A tryptophan on one strand of the target, a SnoaL-like domain-containing protein from Actinomycetes, offered a binder both a backbone to pair with and a broad ring to lean against. That strand and a neighbouring helix formed the site for a 67-residue minibinder.

Target sequence: MPRTPQAVFADHGNRLGTGNLDLISQNYTEDAVLITPEGVLRGRQGVKDGIGRLLADLPDADWQLTPQFAGNVLFLQWTATSATHQATDGVDTFVFRDGLISAQTVRYTLTPRTA

Starting binder: MKKLKKPKTFSMSPPKEFREWLKELMKKEGLPPSSPLVQKLKKIYEKLFIKSMLKFFEKEEKEEKEQ

Co-folded model of the target and the binder:
Amino acid sequence: MPRTPQAVFADHGNRLGTGNLDLISQNYTEDAVLITPEGVLRGRQGVKDGIGRLLADLPDADWQLTPQFAGNVLFLQWTATSATHQATDGVDTFVFRDGLISAQTVRYTLTPRTA
Amino acid sequence: MKKLKKPKTFSMSPPKEFREWLKELMKKEGLPPSSPLVQKLKKIYEKLFIKSMLKFFEKEEKEEKEQ
């Protein structure tokens, strides 16, 4: 039985915490797409490129997540605060297929941390 | 008009607090990051983190059905 979207996303959060891009990308289908304001990143390599940028922008961040699941779709609002920067307007959509992430959109604005 | 359920926020503060706690433990006990004890503690936390998130999602689903 494939993992539920909830199980996949919980594991995605865990893998993000490791910073291991190979492990992170294995939660995505081989044909996955990651859609960003800068363009579309394709396949597991595209996922590693995009998530790698997110983790570099917000290293060791504290996250707050507001997830809303509807079948095989997740709408996620998030904030992330690192030592130097923050994103207060994070929004993702995840689409799940066969116990993996098949599509994701991601948008956030990186700003200096407020004192 | 159908009423909308207000979504709830899940904080990942435990990951930060765990990381800080683990750093203090490693310093106090002289344990490198590669030590078997440190690696085992990380895996235990990973399992608890996943369980915590699934429990949060389950609670949200139950409240949605009751509304």
């Amino acid at each position: 039985m494939p993992r539920t979207p909830q199980a996949v996303f919980a594991d995605h959060g865990n893998r993000l915490g490791t910073g291991n891009l190979d492990l992170i990308s294995q939660n995505y289908t081989e044909d996955a797409v990651l859609i960003t304001p800068e363009g579309v990143l394709r396949g597991r390599q595209g996922v590693k490129d995009g998530i790698g940028r997110l983790l570099a922008d917000l290293p060791d961040a504290d996250w707050q997540l507001t997830p809303q699941f509807a079948g095989n779709v997740l709408f996620l609002q998030w904030t992330a605060t690192s030592a130097t920067h923050q994103a207060t307007d994070g929004v993702d959509t995840f689409v799940f297929r066969d116990g993996l992430i098949s599509a994701q959109t991601v948008r956030y604005t990186l700003t200096p941390r407020t004192a | 008009m159908k009423k909308l359920k207000k979504p709830k926020t899940f904080s990942m503060s435990p990951p930060k607090e765990f990381r800080e706690w683990l750093k203090e433990l490693m310093k106090k006990e002289g344990l490198p990051p590669s030590s078997p004890l440190v690696q085992k503690l990380k895996k235990i936390y990973e399992k608890l983190f996943i369980k915590s998130m699934l429990k949060f999602f389950e609670k949200e689903e139950k409240e949605e059905k009751e509304q």

The binder's Phe10 and Met12 made backbone hydrogen bonds with the target's Leu65 and Trp63, respectively, while its second helix lay along the target helix from Gln6 to Asn14. All structures and outcomes here were computed, by comparing predicted interfaces, and none was measured. Each candidate was a single change to the binder, made on the best design so far.

The first change, T9A, removed a loop threonine that rested on the target's Gln64 and hydrogen-bonded to Thr66. By the model, this candidate was less likely to bind. It had no reliable placement on the target, perhaps because alanine lacked the hydroxyl that helped align the loop with the strand.

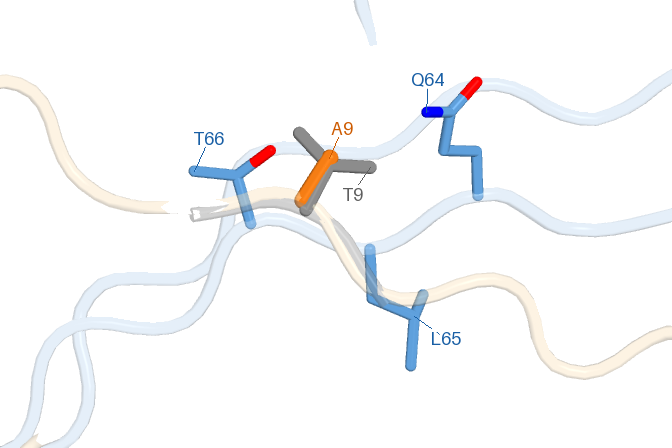
T9A, with the old side chain gray, the new one orange, and target Gln64, Leu65 and Thr66 blue. Each close-up shows one of several predicted models, with close polar atoms joined by dashes; a bond that most other predictions lack is treated as absent in the text.

I50P replaced a second-helix isoleucine lying against the target's Ala10, Asp11 and Asn14. The model judged binding less likely and could not position the binder with confidence. Proline, which lacks a backbone amide hydrogen, probably disturbed the helix.

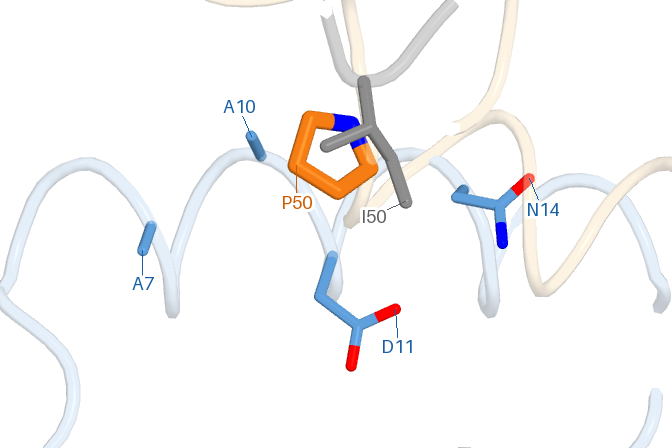
I50P laid onto the earlier design's pose, with target Ala7, Ala10, Asp11 and Asn14.

Y45F took the hydroxyl off a second-helix tyrosine that had no steady contact with the target. This candidate was far more likely to bind, by the model, and became the best design so far. Phe45 made no steady contact either, while the binder's Phe49 left the target's Gly13 and Asn14, and its Ile50 left Ala10. The contacts did not explain the gain, though an effect on the binder's own fold was possible.

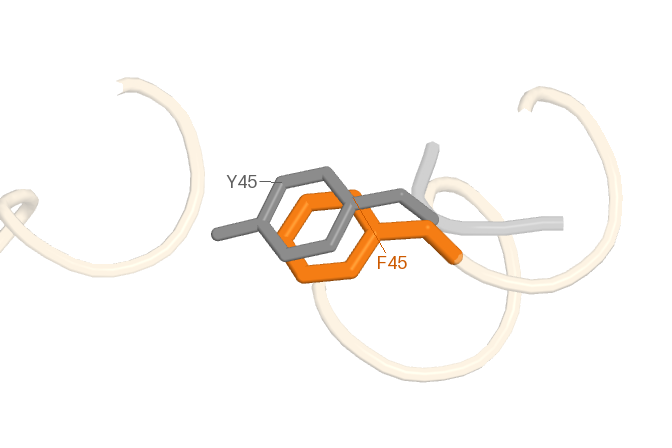
Y45F, with no target residue near enough to draw.

M53F put a ring in place of a second-helix methionine that touched the target's Ala10. Predicted binding became far less likely. Phe53 reached the target's Gln6, Phe9, Ala10, Pro67 and Phe69, but the binder's Phe56 lost Pro67, and its Thr9 and Ser11 lost contacts with Gln64. The rigid ring may have made room for itself by shifting the rest of the interface.

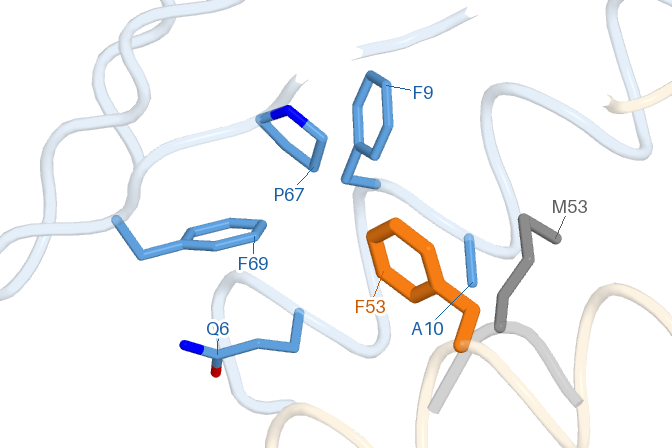
M53F among target Gln6, Phe9, Ala10, Pro67 and Phe69.

S13N enlarged a first-helix serine that only grazed the target's Asp62, Trp63 and Gln64. The model rated the candidate far less likely to bind and gave it no dependable pose. Such light contacts did not account for this; asparagine's particular geometry may have unsettled the backbone pairing next door.

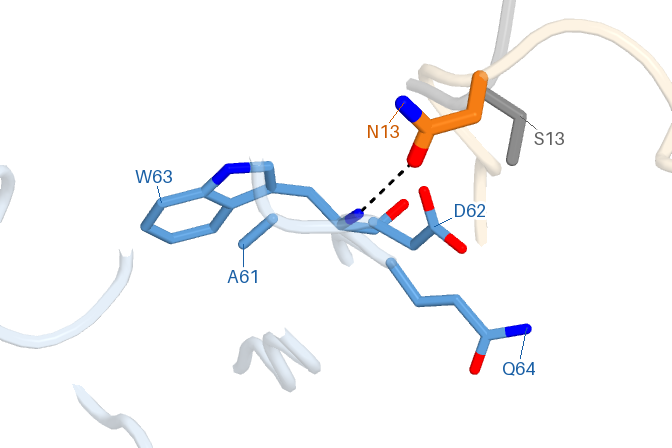
S13N beside target Ala61, Asp62, Trp63 and Gln64.

F57N exchanged a second-helix phenylalanine that sat among the target's Gln6, Phe9, Pro67 and Phe69. Binding was far less likely, by the model, and no trustworthy arrangement emerged. A small polar amide was presumably a poor substitute on this largely hydrophobic patch between helix and strand.

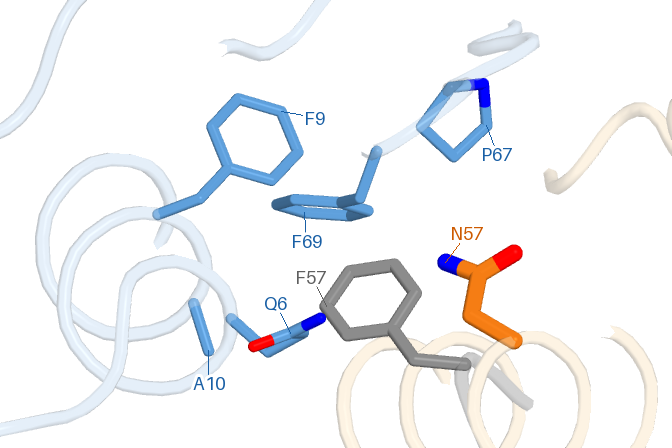
F57N with target Gln6, Phe9, Ala10, Pro67 and Phe69.

K5Y altered a lysine in the binder's opening loop that had no lasting target contact. The model found this candidate more likely to bind, and the change was carried forward with Y45F. Tyr5 found no lasting partner either, so the contacts left the improvement unexplained.

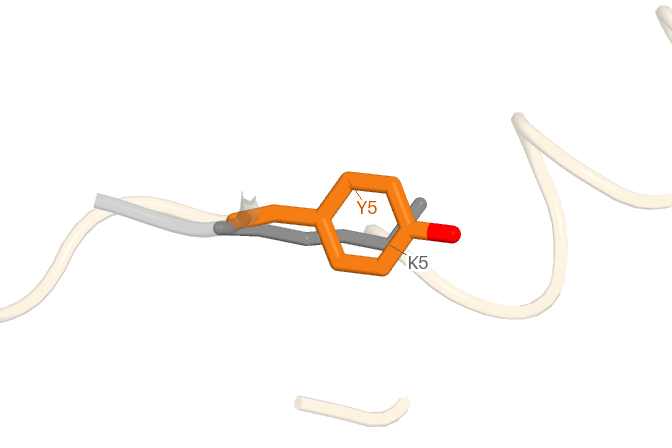
K5Y, with no target residue within drawing distance.

L54V shortened a second-helix leucine resting on the target's Gln6. The result was less likely to bind, according to the model. Val54 merely brushed the target's Gln6, Ala7 and Ala10, and the binder's Arg19 lost its hold on Gly17. Valine's shorter reach and weaker preference for helices could both have contributed.

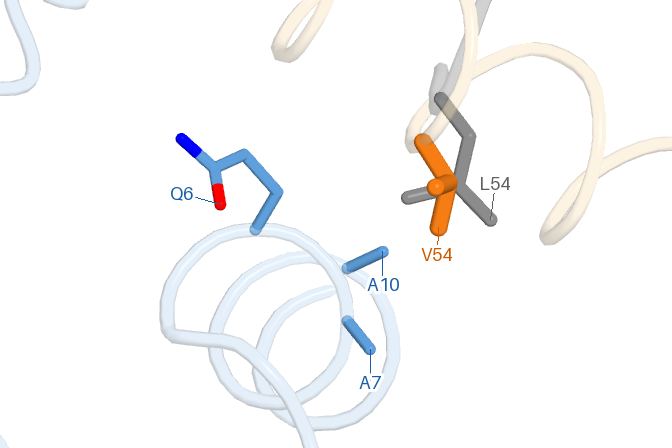
L54V facing target Gln6, Ala7 and Ala10.

S11G removed a loop side chain that hydrogen-bonded to the target's Gln64. The modelled likelihood of binding was about the same, and serine stayed. Gly11 lost that bond and only skimmed the target's Trp63, suggesting that the bond contributed little, as often happens where water competes.

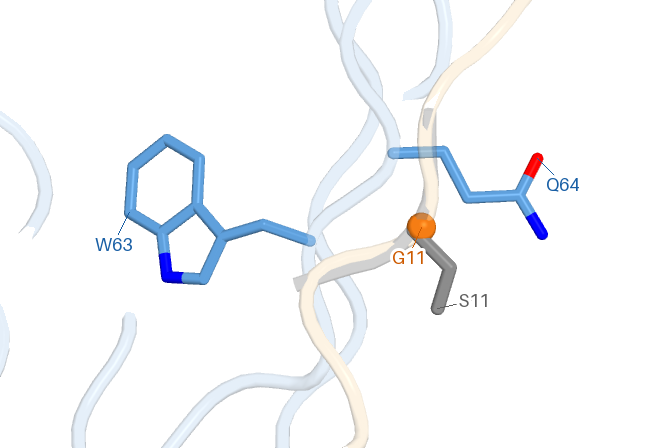
S11G next to target Trp63 and Gln64.

F10I changed the loop residue whose backbone paired with the target's Leu65. By the model, binding became less likely. Ile10 kept the pairing, which pointed to a role for the side chain: a flat ring may have supported the loop better than a branched aliphatic group. Elsewhere, the binder's Glu46 moved near the like-charged target Asp11.

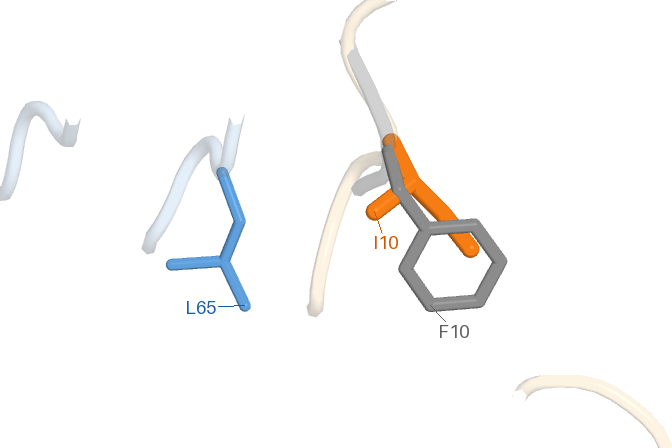
F10I opposite target Leu65.

F56N replaced a second-helix phenylalanine that leaned on the target's Pro67. This candidate was far less likely to bind in the prediction. Asn56 made no consistent target contact, and new packing by the binder's Phe10 on Pro67 did not compensate. Aromatic faces sit well against proline rings, and losing this one was the likely cost.

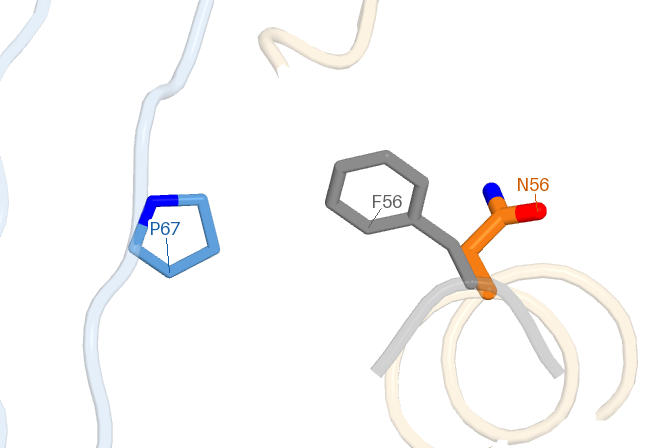
F56N near target Pro67.

I50S put serine in place of the second-helix isoleucine, which by then touched the target's Asn14. The model made binding far less likely and left the binder's placement uncertain. Serine probably supplied too little nonpolar surface and too little support for the helix.

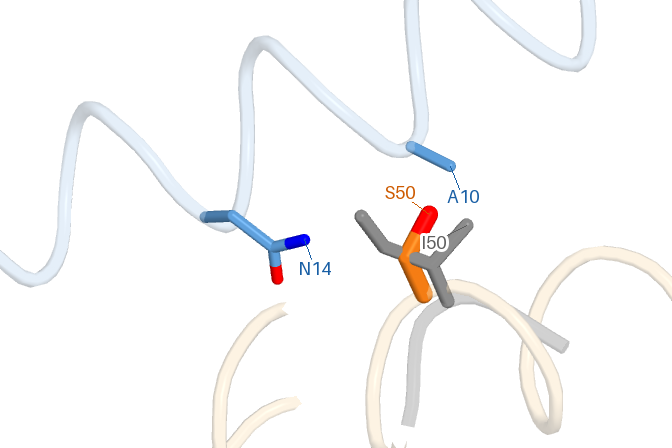
I50S with target Ala10 and Asn14.

P15Q replaced a first-helix proline that had no regular contact with the target. The candidate was more likely to bind, by the model, and became the best design so far. Gln15 hydrogen-bonded to the backbone of the target's Gly13 and Asn14. The binder's Ser13 also gained bonds to the target's Asp62 and Gln64, while its Lys16 traded a salt bridge with Asp62 for packing. The long amide side chain plausibly helped by tying the first helix to the target helix.

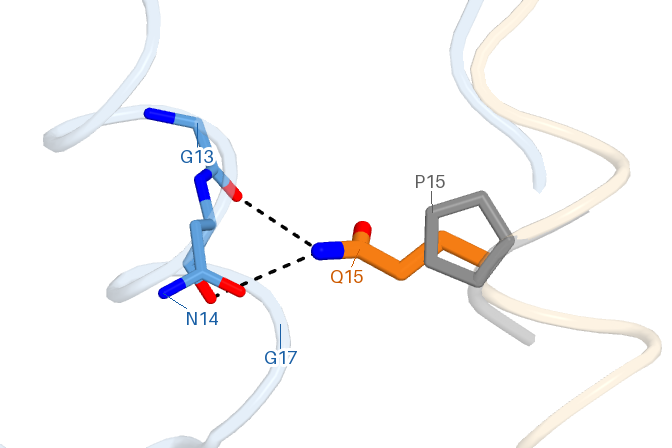
P15Q alongside target Gly13, Asn14 and Gly17.

S11T added a methyl group to the loop serine bonded to the target's Gln64. The model saw essentially no difference in the chance of binding, and the change was not kept. Thr11 lightly touched the target's Trp63 and Gln64, and the binder's Ser13 lost its hydrogen bonds. As with glycine, the bond from position 11 appeared dispensable.

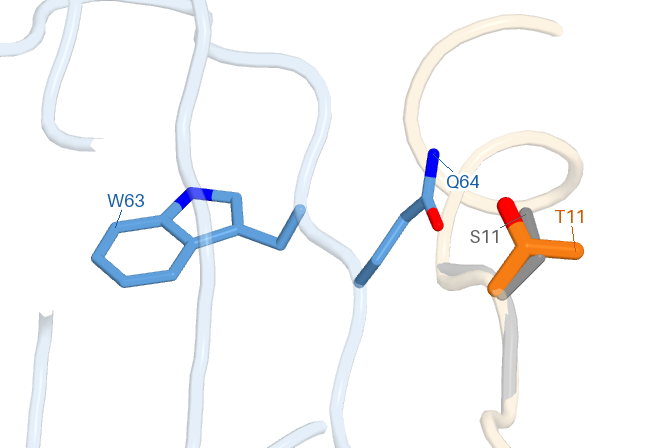
S11T beside target Trp63 and Gln64.

I50M gave an unbranched chain to the second-helix position resting on the target's Asn14. This candidate was about as likely to bind, by the model, so isoleucine remained. Met50 lay against the target's Ala10 and Asp11 instead. Taken with proline and serine, this suggested that the position needed a sizeable, helix-compatible hydrophobic residue more than one exact shape.

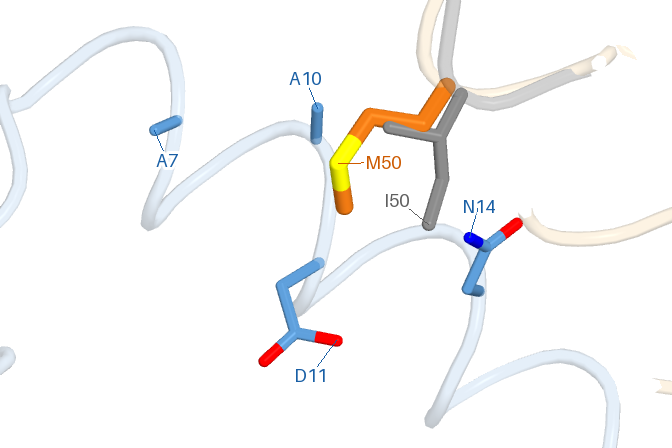
I50M facing target Ala7, Ala10, Asp11 and Asn14.

F57N was next made in the design carrying Tyr5 and Gln15, where the ring still met the target's Gln6, Phe9, Pro67 and Phe69. The model again found binding far less likely. This time Asn57 could be placed, touching Gln6 and Phe69 and hydrogen-bonding to the Gln6 backbone, but missing Phe9 and Pro67. A polar bond apparently could not repay the lost hydrophobic burial.

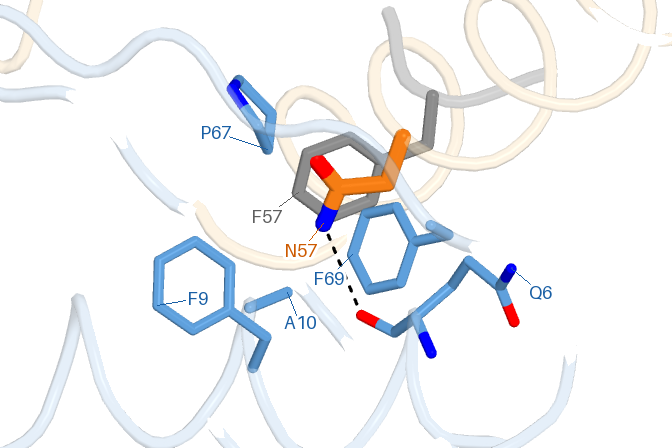
F57N among target Gln6, Phe9, Ala10, Pro67 and Phe69.

F10Y added a hydroxyl to the loop phenylalanine paired with the target's Leu65. The predicted chance of binding held roughly level, and phenylalanine was retained. Tyr10 preserved the backbone bond, as isoleucine had, so its better showing fitted a preference for an aromatic ring.

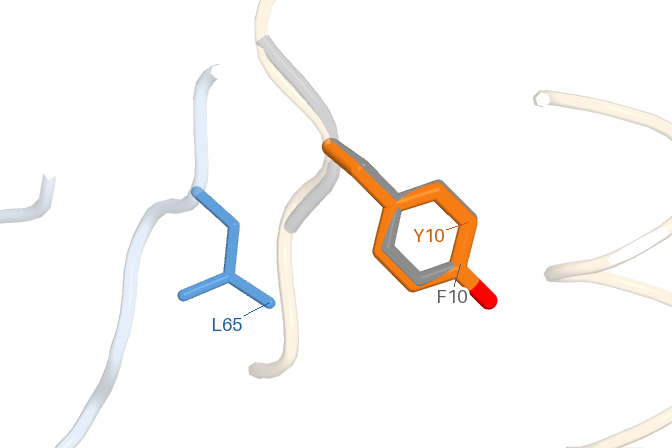
F10Y opposite target Leu65.

E46R reversed the charge of a second-helix glutamate lying against the target's Asn14. By the model, binding was about as likely as before, and the change was set aside. Arg46 touched Asn14 too, suggesting that either long side chain could serve against this neutral partner.

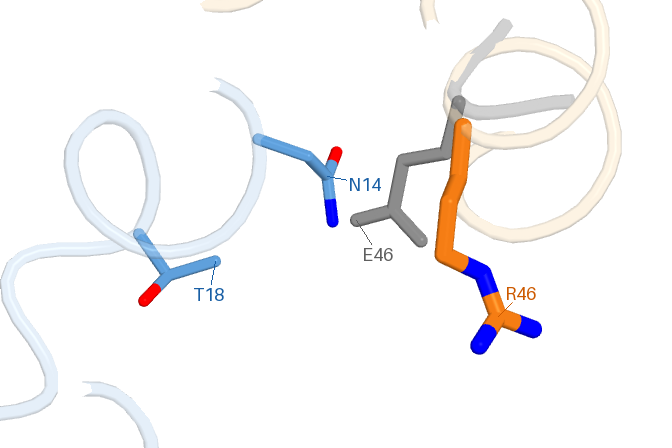
E46R near target Asn14 and Thr18.

S13H replaced the first-helix serine, now hydrogen-bonded to the target's Asp62 and Gln64. The model rated the candidate about equally likely to bind, and serine stayed. His13 bonded to Asp62 and packed against it, perhaps offsetting the lost Gln64 bond. Size alone therefore seemed a poor explanation for the asparagine result, although that change had been made before Tyr5 and Gln15 were present.

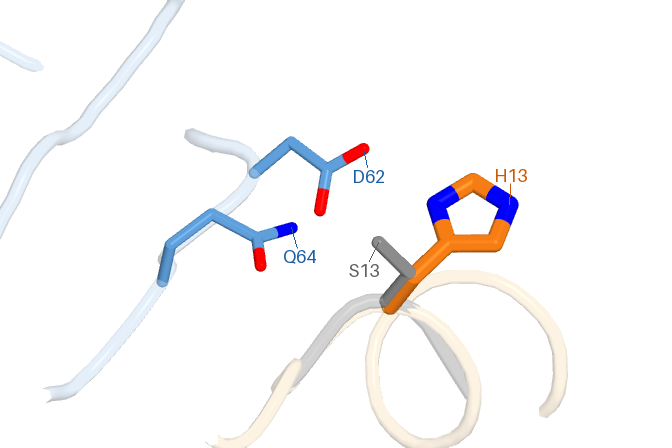
S13H with target Asp62 and Gln64.

The best design overall combined Y45F, K5Y and P15Q. By the model, it was far more likely to bind than the start, and its interface was predicted with confidence.

Final binder: MKKLYKPKTFSMSPQKEFREWLKELMKKEGLPPSSPLVQKLKKIFEKLFIKSMLKFFEKEEKEEKEQ

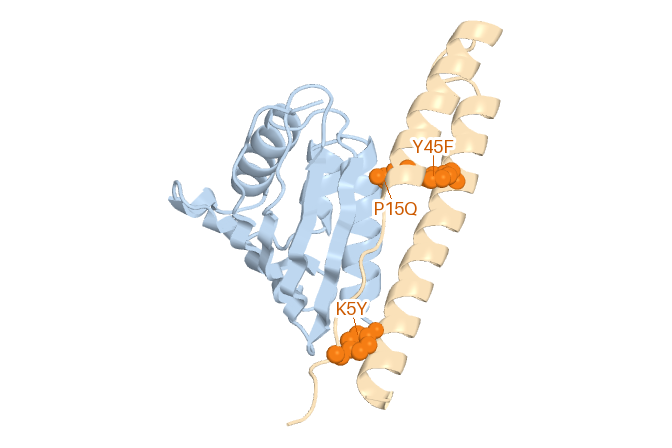
The whole final complex, with the target pale blue, the binder pale orange, and side chains differing from the start as orange spheres.

Taken together, the predictions favored a binder that held both the target's strand and its helix. Along the strand, that meant backbone pairing from binder positions 10 and 12 to the target's Leu65 and Trp63, a threonine at 9 bonded to Thr66, and an aromatic ring at 10. A glutamine at binder position 15 reached the backbone of the target helix. On the binder's second helix, the model preferred Phe56 against the target's Pro67, Phe57 on the patch around Phe9 and Phe69, leucine over valine at 54, methionine over phenylalanine at 53, and isoleucine or methionine at 50. It also favored the binder's Phe45 and Tyr5, for reasons the contacts did not reveal.

Binder positions 11 and 46 tolerated the alternatives tried, and position 13 accepted histidine. The predictions weighed most heavily against small polar residues at 50, 56 or 57, a bulky ring at 53 and asparagine at 13, and they also disfavored proline at 50, within the helix.